The target is a lipoyl-binding domain-containing protein from Mycoplasmatota.

Target sequence: MKLYKINVNGKSYEVEVESIEEIESKPVLKKQEPKEESKTNVLAPMQGKITTLNVKVGTTVKKGDVLMVLEAMKLENDILCPVDGYVRQLLIKENDQVEINQLMLVIG

Starting nanobody, numbered sequentially along the chain: QVQLQESGGGLVQAGGSLRLSCAASGNSISGMLVGWYRQAPGKEREFVAGIKRGRTDYADSVKGRFTISRDNAKNTVYLQMNSLKPEDTAVYYCAALDFGAYKLYWGQGTQVTVSS

Co-folded model of the target and the binder:
Amino acid sequence: MKLYKINVNGKSYEVEVESIEEIESKPVLKKQEPKEESKTNVLAPMQGKITTLNVKVGTTVKKGDVLMVLEAMKLENDILCPVDGYVRQLLIKENDQVEINQLMLVIG
Amino acid sequence: QVQLQESGGGLVQAGGSLRLSCAASGNSISGMLVGWYRQAPGKEREFVAGIKRGRTDYADSVKGRFTISRDNAKNTVYLQMNSLKPEDTAVYYCAALDFGAYKLYWGQGTQVTVSS
Repeated sequence: MKLYKINVNGKSYEVEVESIEEIESKPVLKKQEPKEESKTNVLAPMQGKITTLNVKVGTTVKKGDVLMVLEAMKLENDILCPVDGYVRQLLIKENDQVEINQLMLVIG
Repeated sequence: QVQLQESGGGLVQAGGSLRLSCAASGNSISGMLVGWYRQAPGKEREFVAGIKRGRTDYADSVKGRFTISRDNAKNTVYLQMNSLKPEDTAVYYCAALDFGAYKLYWGQGTQVTVSS
């Protein structure tokens, strides 16, 4: 007895089947899809202080936009947006100290 | 990928000078934020000096005595250390931050010992 999740027209179903026949399909190269809702995390590349924050939740951004300024090694550094999208989450604010690899915001 | 190699350390009398070099290979560091850190025995690694493009800054304890500079043709960053004091004794590390790759690279360190 096996329980399967099936998506039909964007709606998920769970069905229990008594048997299942293995049907050969095309080889699936790894990686398929992602469960991806297209999220991109922007992490702090080094410990430092956020001196300027140019975005808020809901801001539309393009690759290359300056999202914020990070003071690292006592120098100001622009943190550039890595992809087009909009800010889904913002986990820091101006004057926050951040550590290397700390999640700062999510673009979706 | 970037590899950093420090050199120029050694034993020097108080009041003396040393010039440290941080040579990079594998990729250019000309667009990176590059800095020097130091760590004395039993202490945490502390910031010494940083350079990005034409801008520099220093820890308060070394201002006026240390100068960071860059030679992009040689893919190398320098730390000129003047008026050395025994408290400058430490292993000095070079660090380069590549904002495009979100990677921080460290060298292996070079020992500086300042005798009184």

All structures and effects described here are computed predictions, assessed at the binding interface rather than measured.

The first mutant combines F99L and Y102L in the binder's CDR3. F99 rests against the target's P45, N77 and I79, and Y102 against P45. Predicted affinity rises sharply, and this mutant becomes the current lead. L99 keeps only N77, L102 still covers P45, and the binder's framework residue Y37 loses the target's M46. Smaller side chains may let the loop settle more comfortably, but the thinner contacts do not explain the gain, and neither mutation can be credited alone.

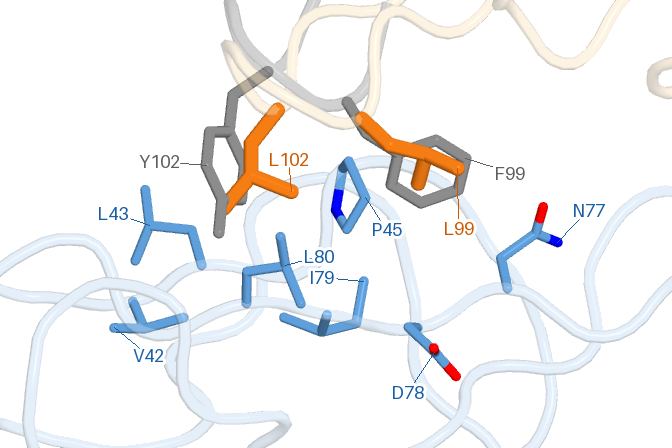
F99L and Y102L near target P45, N77 and I79, with old side chains in gray, new ones in orange and target residues in blue. Throughout, dashed lines are the polar contacts of just the one model drawn; some don't hold up in repeat predictions, and the text doesn't count them.

The next mutant carries L33Y in CDR1 and D57G in CDR2. L33 nestles against the target's A72, M73 and L75, while D57 lies against its K74. The modelled interface deteriorates severely, leaving no reliable binding pose. Tyrosine may be too large for the leucine's site, and glycine may loosen CDR2.

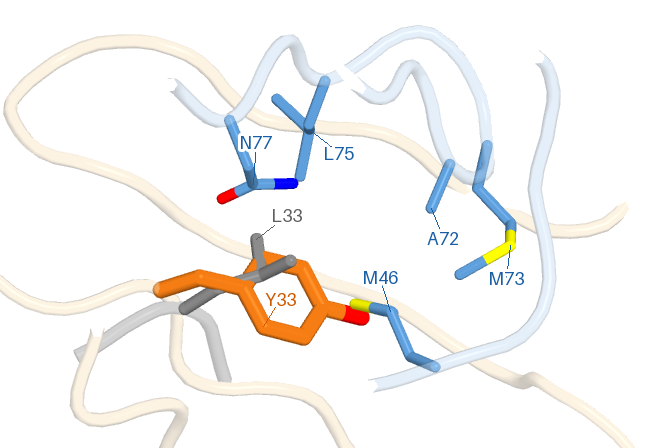
L33Y beside target A72, M73 and L75.

G35K and D57Q alter a CDR1 glycine that grazes the target's M73 and the aspartate beside its K74. Predicted affinity falls steeply, and the nanobody cannot be placed with confidence. A long, charged lysine could be hard to fit where there was no side chain, though the glutamine may also contribute.

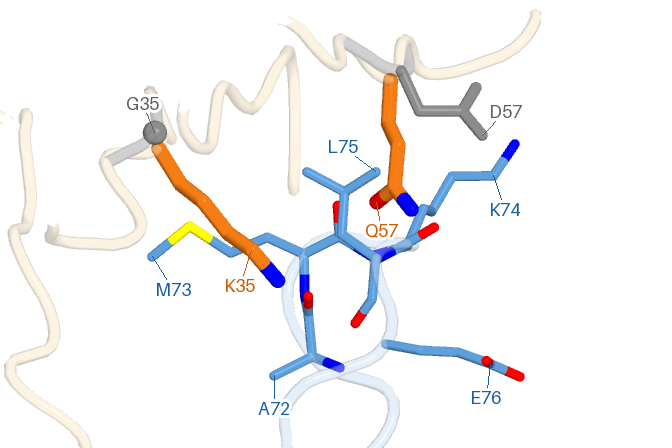
D57Q and G35K overlaid on the lead's pose, near target M73, K74 and L75.

Within CDR2, R55M replaces an arginine that only brushes the target's L75, and D57H again changes the neighbor of target K74. The modelled interface deteriorates, so the lead stands. M55 remains peripheral, and H57 reaches both K74 and L75. However, K74 loses its hydrogen bond with the backbone of binder Y58 and its salt bridge with binder D60. It also parts from the binder's like-charged K63, but that relief probably cannot repay the lost bonds.

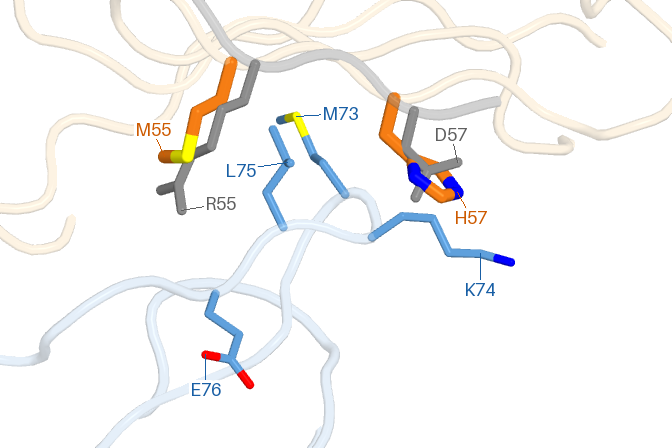
D57H and R55M near target K74 and L75.

R55N revisits the arginine at the edge of target L75, while L102Y restores the original tyrosine in place of the leucine on target P45. Predicted affinity rises, and both mutations pass into the current lead. Y102 now lies against P45 and L43 and hydrogen-bonds to the target backbone at L43, while binder L99 gains contact with P45. N55 still only skims L75. The tyrosine is the likelier contributor, since it offers both a ring for packing and a hydroxyl for bonding, although its effect is not isolated.

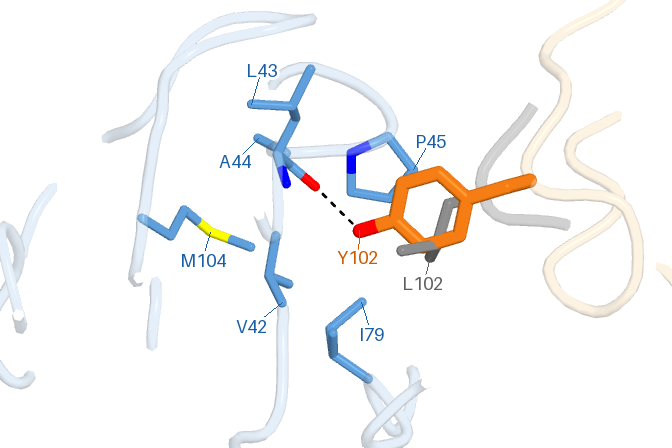
L102Y beside target L43, A44 and P45.

L33I changes the binder's contact with target A72, M73 and L75, and Y102L exchanges the tyrosine bonded to target L43. The modelled interface deteriorates badly, and no dependable pose emerges. Leucine cannot make the hydroxyl's hydrogen bond, but an earlier lead accommodated L102. That casts suspicion on isoleucine at 33, which branches closer to the backbone than leucine does.

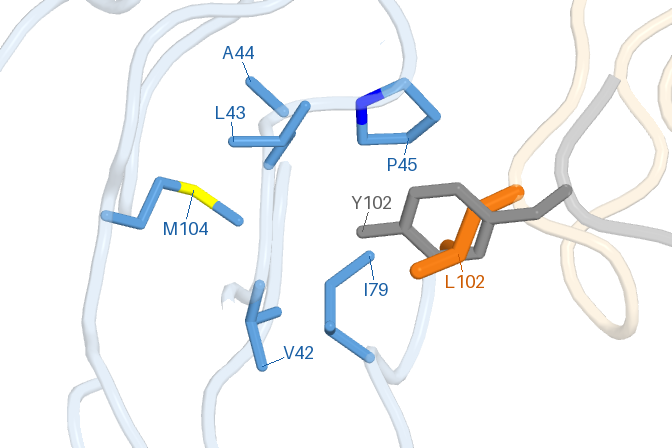
Y102L beside target L43 and P45.

I51V and T56E affect CDR2 residues that each touch the target's L75 only lightly. The result is a large fall in predicted affinity, with the binding pose left uncertain. Such faint contacts do not explain it. Valine might support the loop less well, or glutamate might sit poorly near a hydrophobic residue.

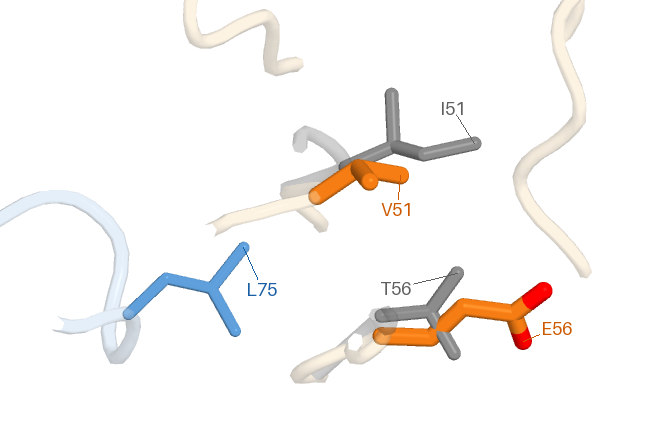
I51V and T56E overlaid on the lead's pose, near target L75.

Next come G35V, at the glycine close to target M73, and A59G, at a CDR2 alanine on the fringe of target K74. Predicted affinity drops far below the lead's, and no convincing complex forms in the model. Valine may crowd the space beside M73, while a new glycine could loosen the stretch of binder that holds K74.

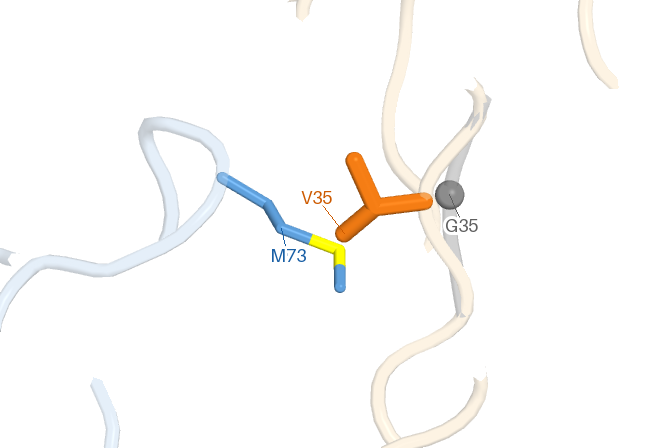
G35V overlaid on the lead's pose, near target M73.

L33I returns at the site facing target A72, M73 and L75, now with N55M at the edge of L75. Again the modelled interface deteriorates severely and the pose is unresolved. Methionine at 55 was compatible with a defined pose earlier, whereas both mutants carrying I33 lack one. This suggests that shape matters at 33, beyond hydrophobicity.

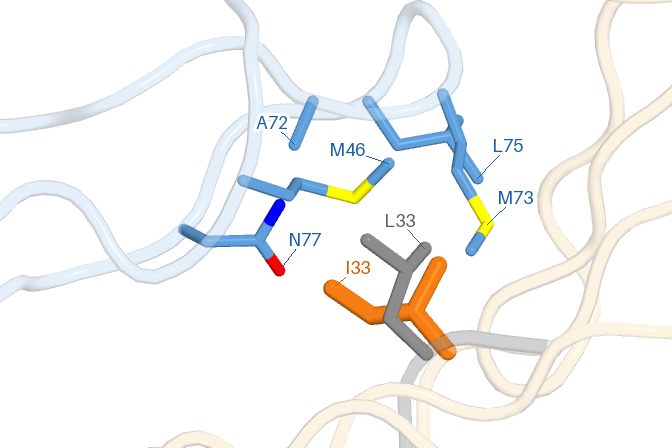
L33I beside target A72, M73 and L75.

K52H replaces the CDR2 lysine that hydrogen-bonds to target N77, and D57Y replaces the aspartate against target K74. Predicted affinity falls a long way, with no trustworthy pose. Histidine may be too short to reproduce the lysine's bond, and tyrosine may overfill the space near K74.

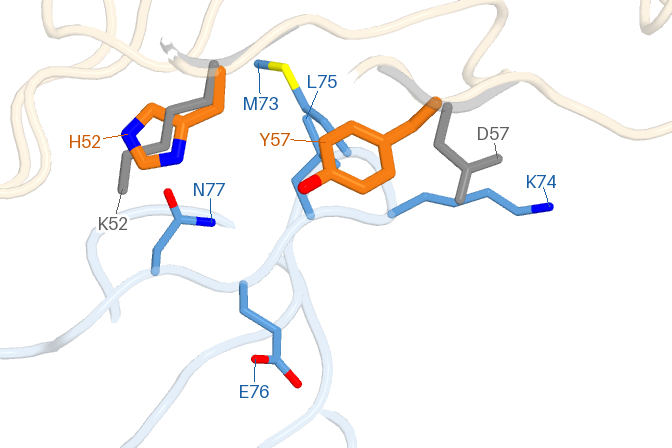
D57Y and K52H overlaid on the lead's pose, near target K74, L75 and N77.

In CDR3, L97T alters a leucine lying across target P45 and M46, and Y102G alters the tyrosine on target L43 and P45. The modelled interface deteriorates drastically, and the nanobody has no clear placement. Together the mutations strip much of the nonpolar cover from the target's proline loop and remove the bonding hydroxyl, a plausible cause.

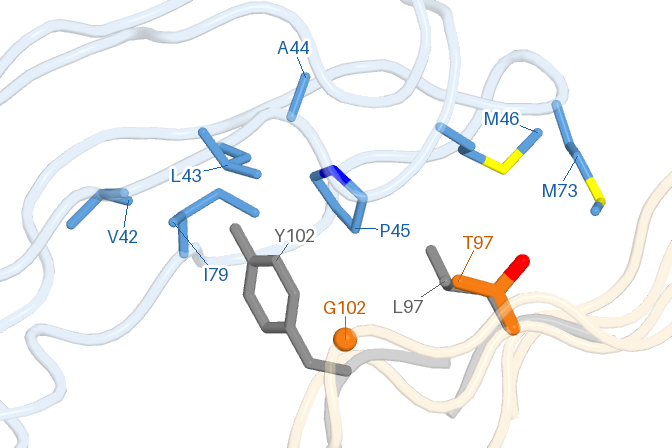
Y102G and L97T overlaid on the lead's pose, near target L43, P45 and M46.

V34Y and K52Y put tyrosines in place of a CDR1 valine that grazes target M73 and the lysine bonded to target N77. A steep fall in predicted affinity follows, again without a settled pose. Position 34 usually points into a nanobody's core, where a ring may not fit, and the lysine's amino group is gone too.

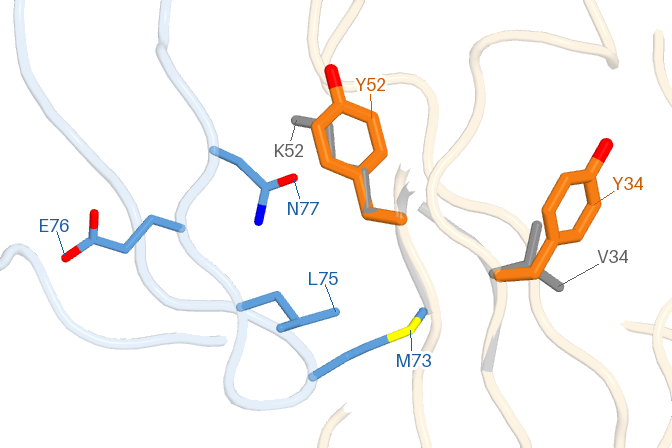
K52Y and V34Y overlaid on the lead's pose, near target M73, L75 and N77.

I51D changes the isoleucine that brushes target L75, and Y58P changes the residue whose backbone bonds to target K74. The modelled interface deteriorates heavily, yielding no credible pose. Proline lacks an amide hydrogen and restricts the backbone, while aspartate puts charge at a normally buried position. Either could distort CDR2.

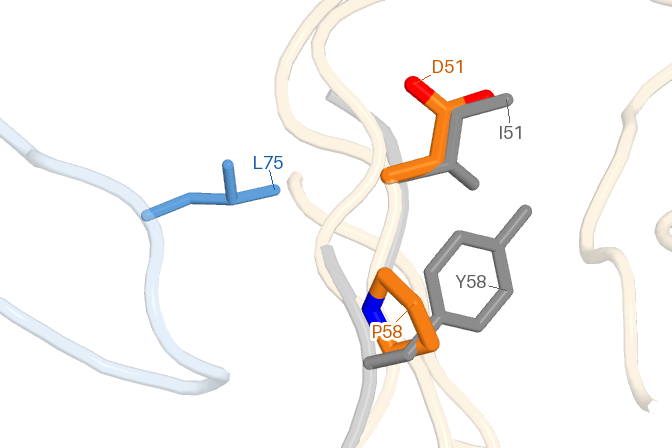
Y58P and I51D overlaid on the lead's pose, near target L75.

Also in CDR2, G54D changes a glycine with no consistent target contact, and D57A shortens the side chain against target K74. Predicted affinity rises, making this mutant the current lead. A57 contacts both K74 and L75, while D54 still has no regular partner. A methyl group may suit the lysine's hydrocarbon stem and the adjacent leucine. Unlike the H57 mutant, which reached the same residues, this one keeps the bonds to K74. An indirect contribution from D54 remains possible.

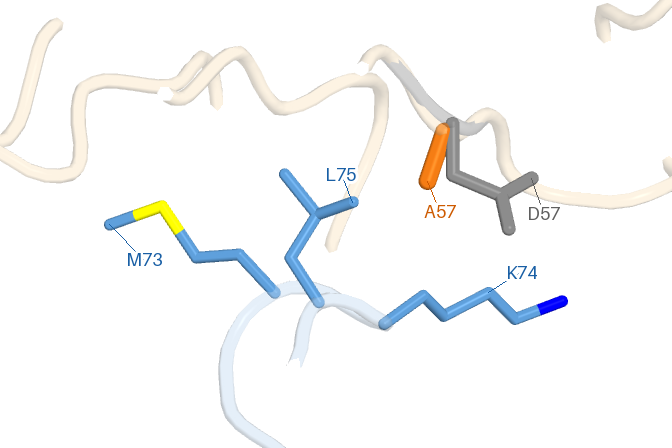
D57A beside target M73, K74 and L75.

Y58H swaps the side chain of the residue whose backbone bonds to target K74, and L104D replaces a CDR3 leucine against target M46 and I100. The modelled interface deteriorates greatly. H58 preserves the backbone bond, but D104 keeps only I100. Binder L97 shifts from the target's P45 toward M73, and binder L33 and L99 pick up M46. The likelier problem is a carboxylate on a hydrophobic patch, which the rearranged packing does not offset.

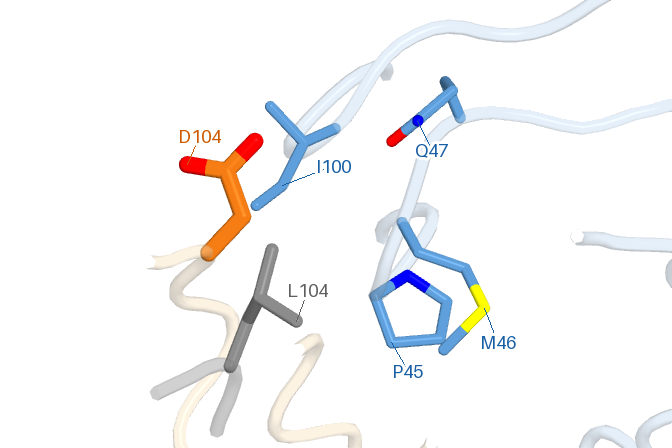
L104D beside target M46 and I100.

V34T modifies the valine near target M73, and K52H again replaces the lysine bonded to target N77. Predicted affinity falls markedly. T34 still grazes M73, but H52 makes only glancing contact with L75 and N77, without the hydrogen bond. Binder Y102 trades its bond to the target backbone at L43 for one at L80 and touches V42, while binder L99 leaves P45. Losing the lysine's bond may let the nanobody shift, though a polar residue at 34 could also unsettle it.

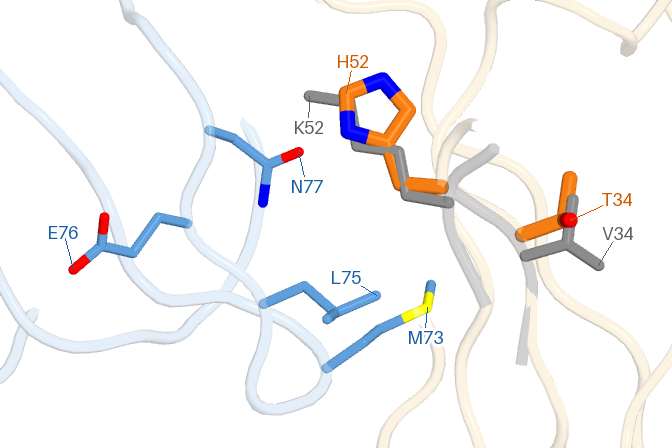
K52H and V34T near target M73, L75 and N77.

G35S adds a small side chain near target M73, and A57M lengthens the one against target K74 and L75. The modelled interface deteriorates sharply, with no reliable pose. Both sites may be short of room, although neither mutation is tested alone.

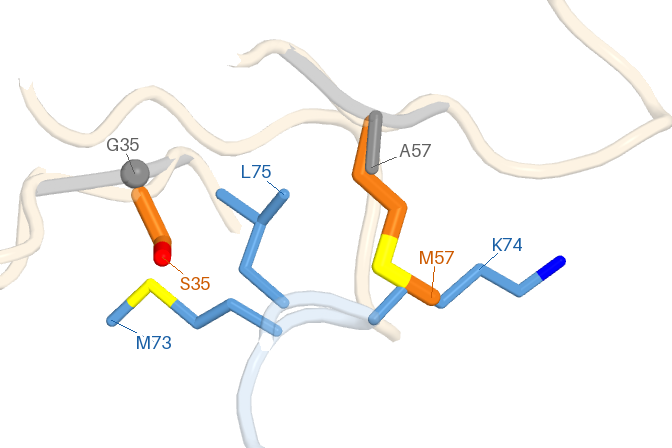
A57M and G35S overlaid on the lead's pose, near target M73, K74 and L75.

L33N makes the contact with target A72, M73 and L75 polar, and T56I alters a threonine at the margin of L75. Predicted affinity falls substantially. N33 hydrogen-bonds to the target's N77 and A72 backbone and still contacts M73 and L75, while I56 stays marginal. Binder Y37 regains M46, and Y102 adds V42 and I79. Yet the salt bridge from binder D60 to K74 disappears, as does K63's proximity to that lysine, and binder L99 loses P45. The new bonds probably do not compensate for these lost attractions and the cost of pulling an amide out of water.

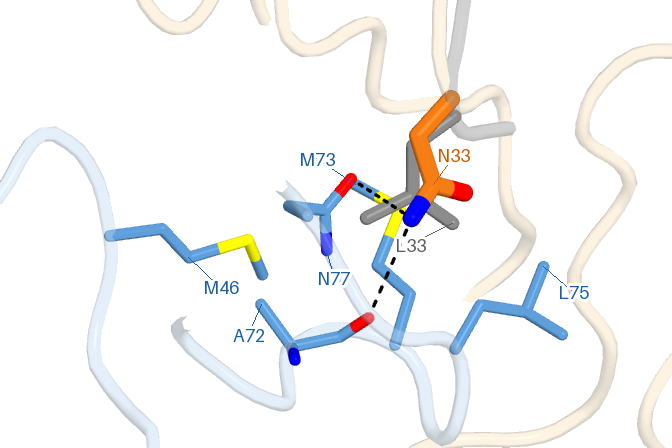
L33N beside target A72, M73, L75 and N77.

The best design overall is the lead carrying G54D, R55N, D57A and F99L. Its modelled interface is confidently placed, and its predicted affinity is far above that of the starting nanobody.

Final sequence: QVQLQESGGGLVQAGGSLRLSCAASGNSISGMLVGWYRQAPGKEREFVAGIKRDNTAYADSVKGRFTISRDNAKNTVYLQMNSLKPEDTAVYYCAALDLGAYKLYWGQGTQVTVSS

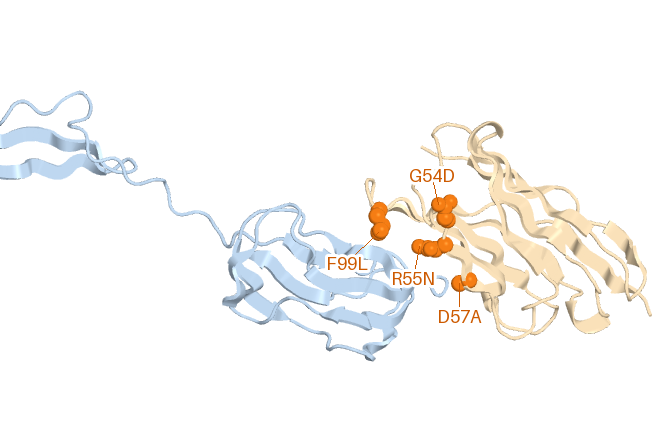
The final complex, with the target in pale blue, the binder in pale orange and side chains that differ from the start as orange spheres.

The predictions favor a binder that covers two neighboring regions of this target. Around the target's L43, P45, M46 and I100, they favor hydrophobic CDR3 side chains: leucines at 97, 99 and 104, and a tyrosine at 102 that also bonds to the L43 backbone. Along the target's A72 to N77, they favor leucine at binder position 33, with framework Y37 and F47 against M73, a small alanine at 57, and a lysine at 52 that reaches N77. The target's K74 is best held by both the binder's Y58 backbone and its D60 salt bridge, even with K63 nearby. Polar residues are accommodated at the peripheral positions 54 and 55.

Because the mutations come in pairs, the cautions are inferences. The predictions argue against adding a side chain at 35, reshaping L33, placing bulk at 57, replacing K52, putting charge at 104, or disturbing the residues that support CDR2. They also disfavor gaining new contacts at the expense of the bonds to the target's K74.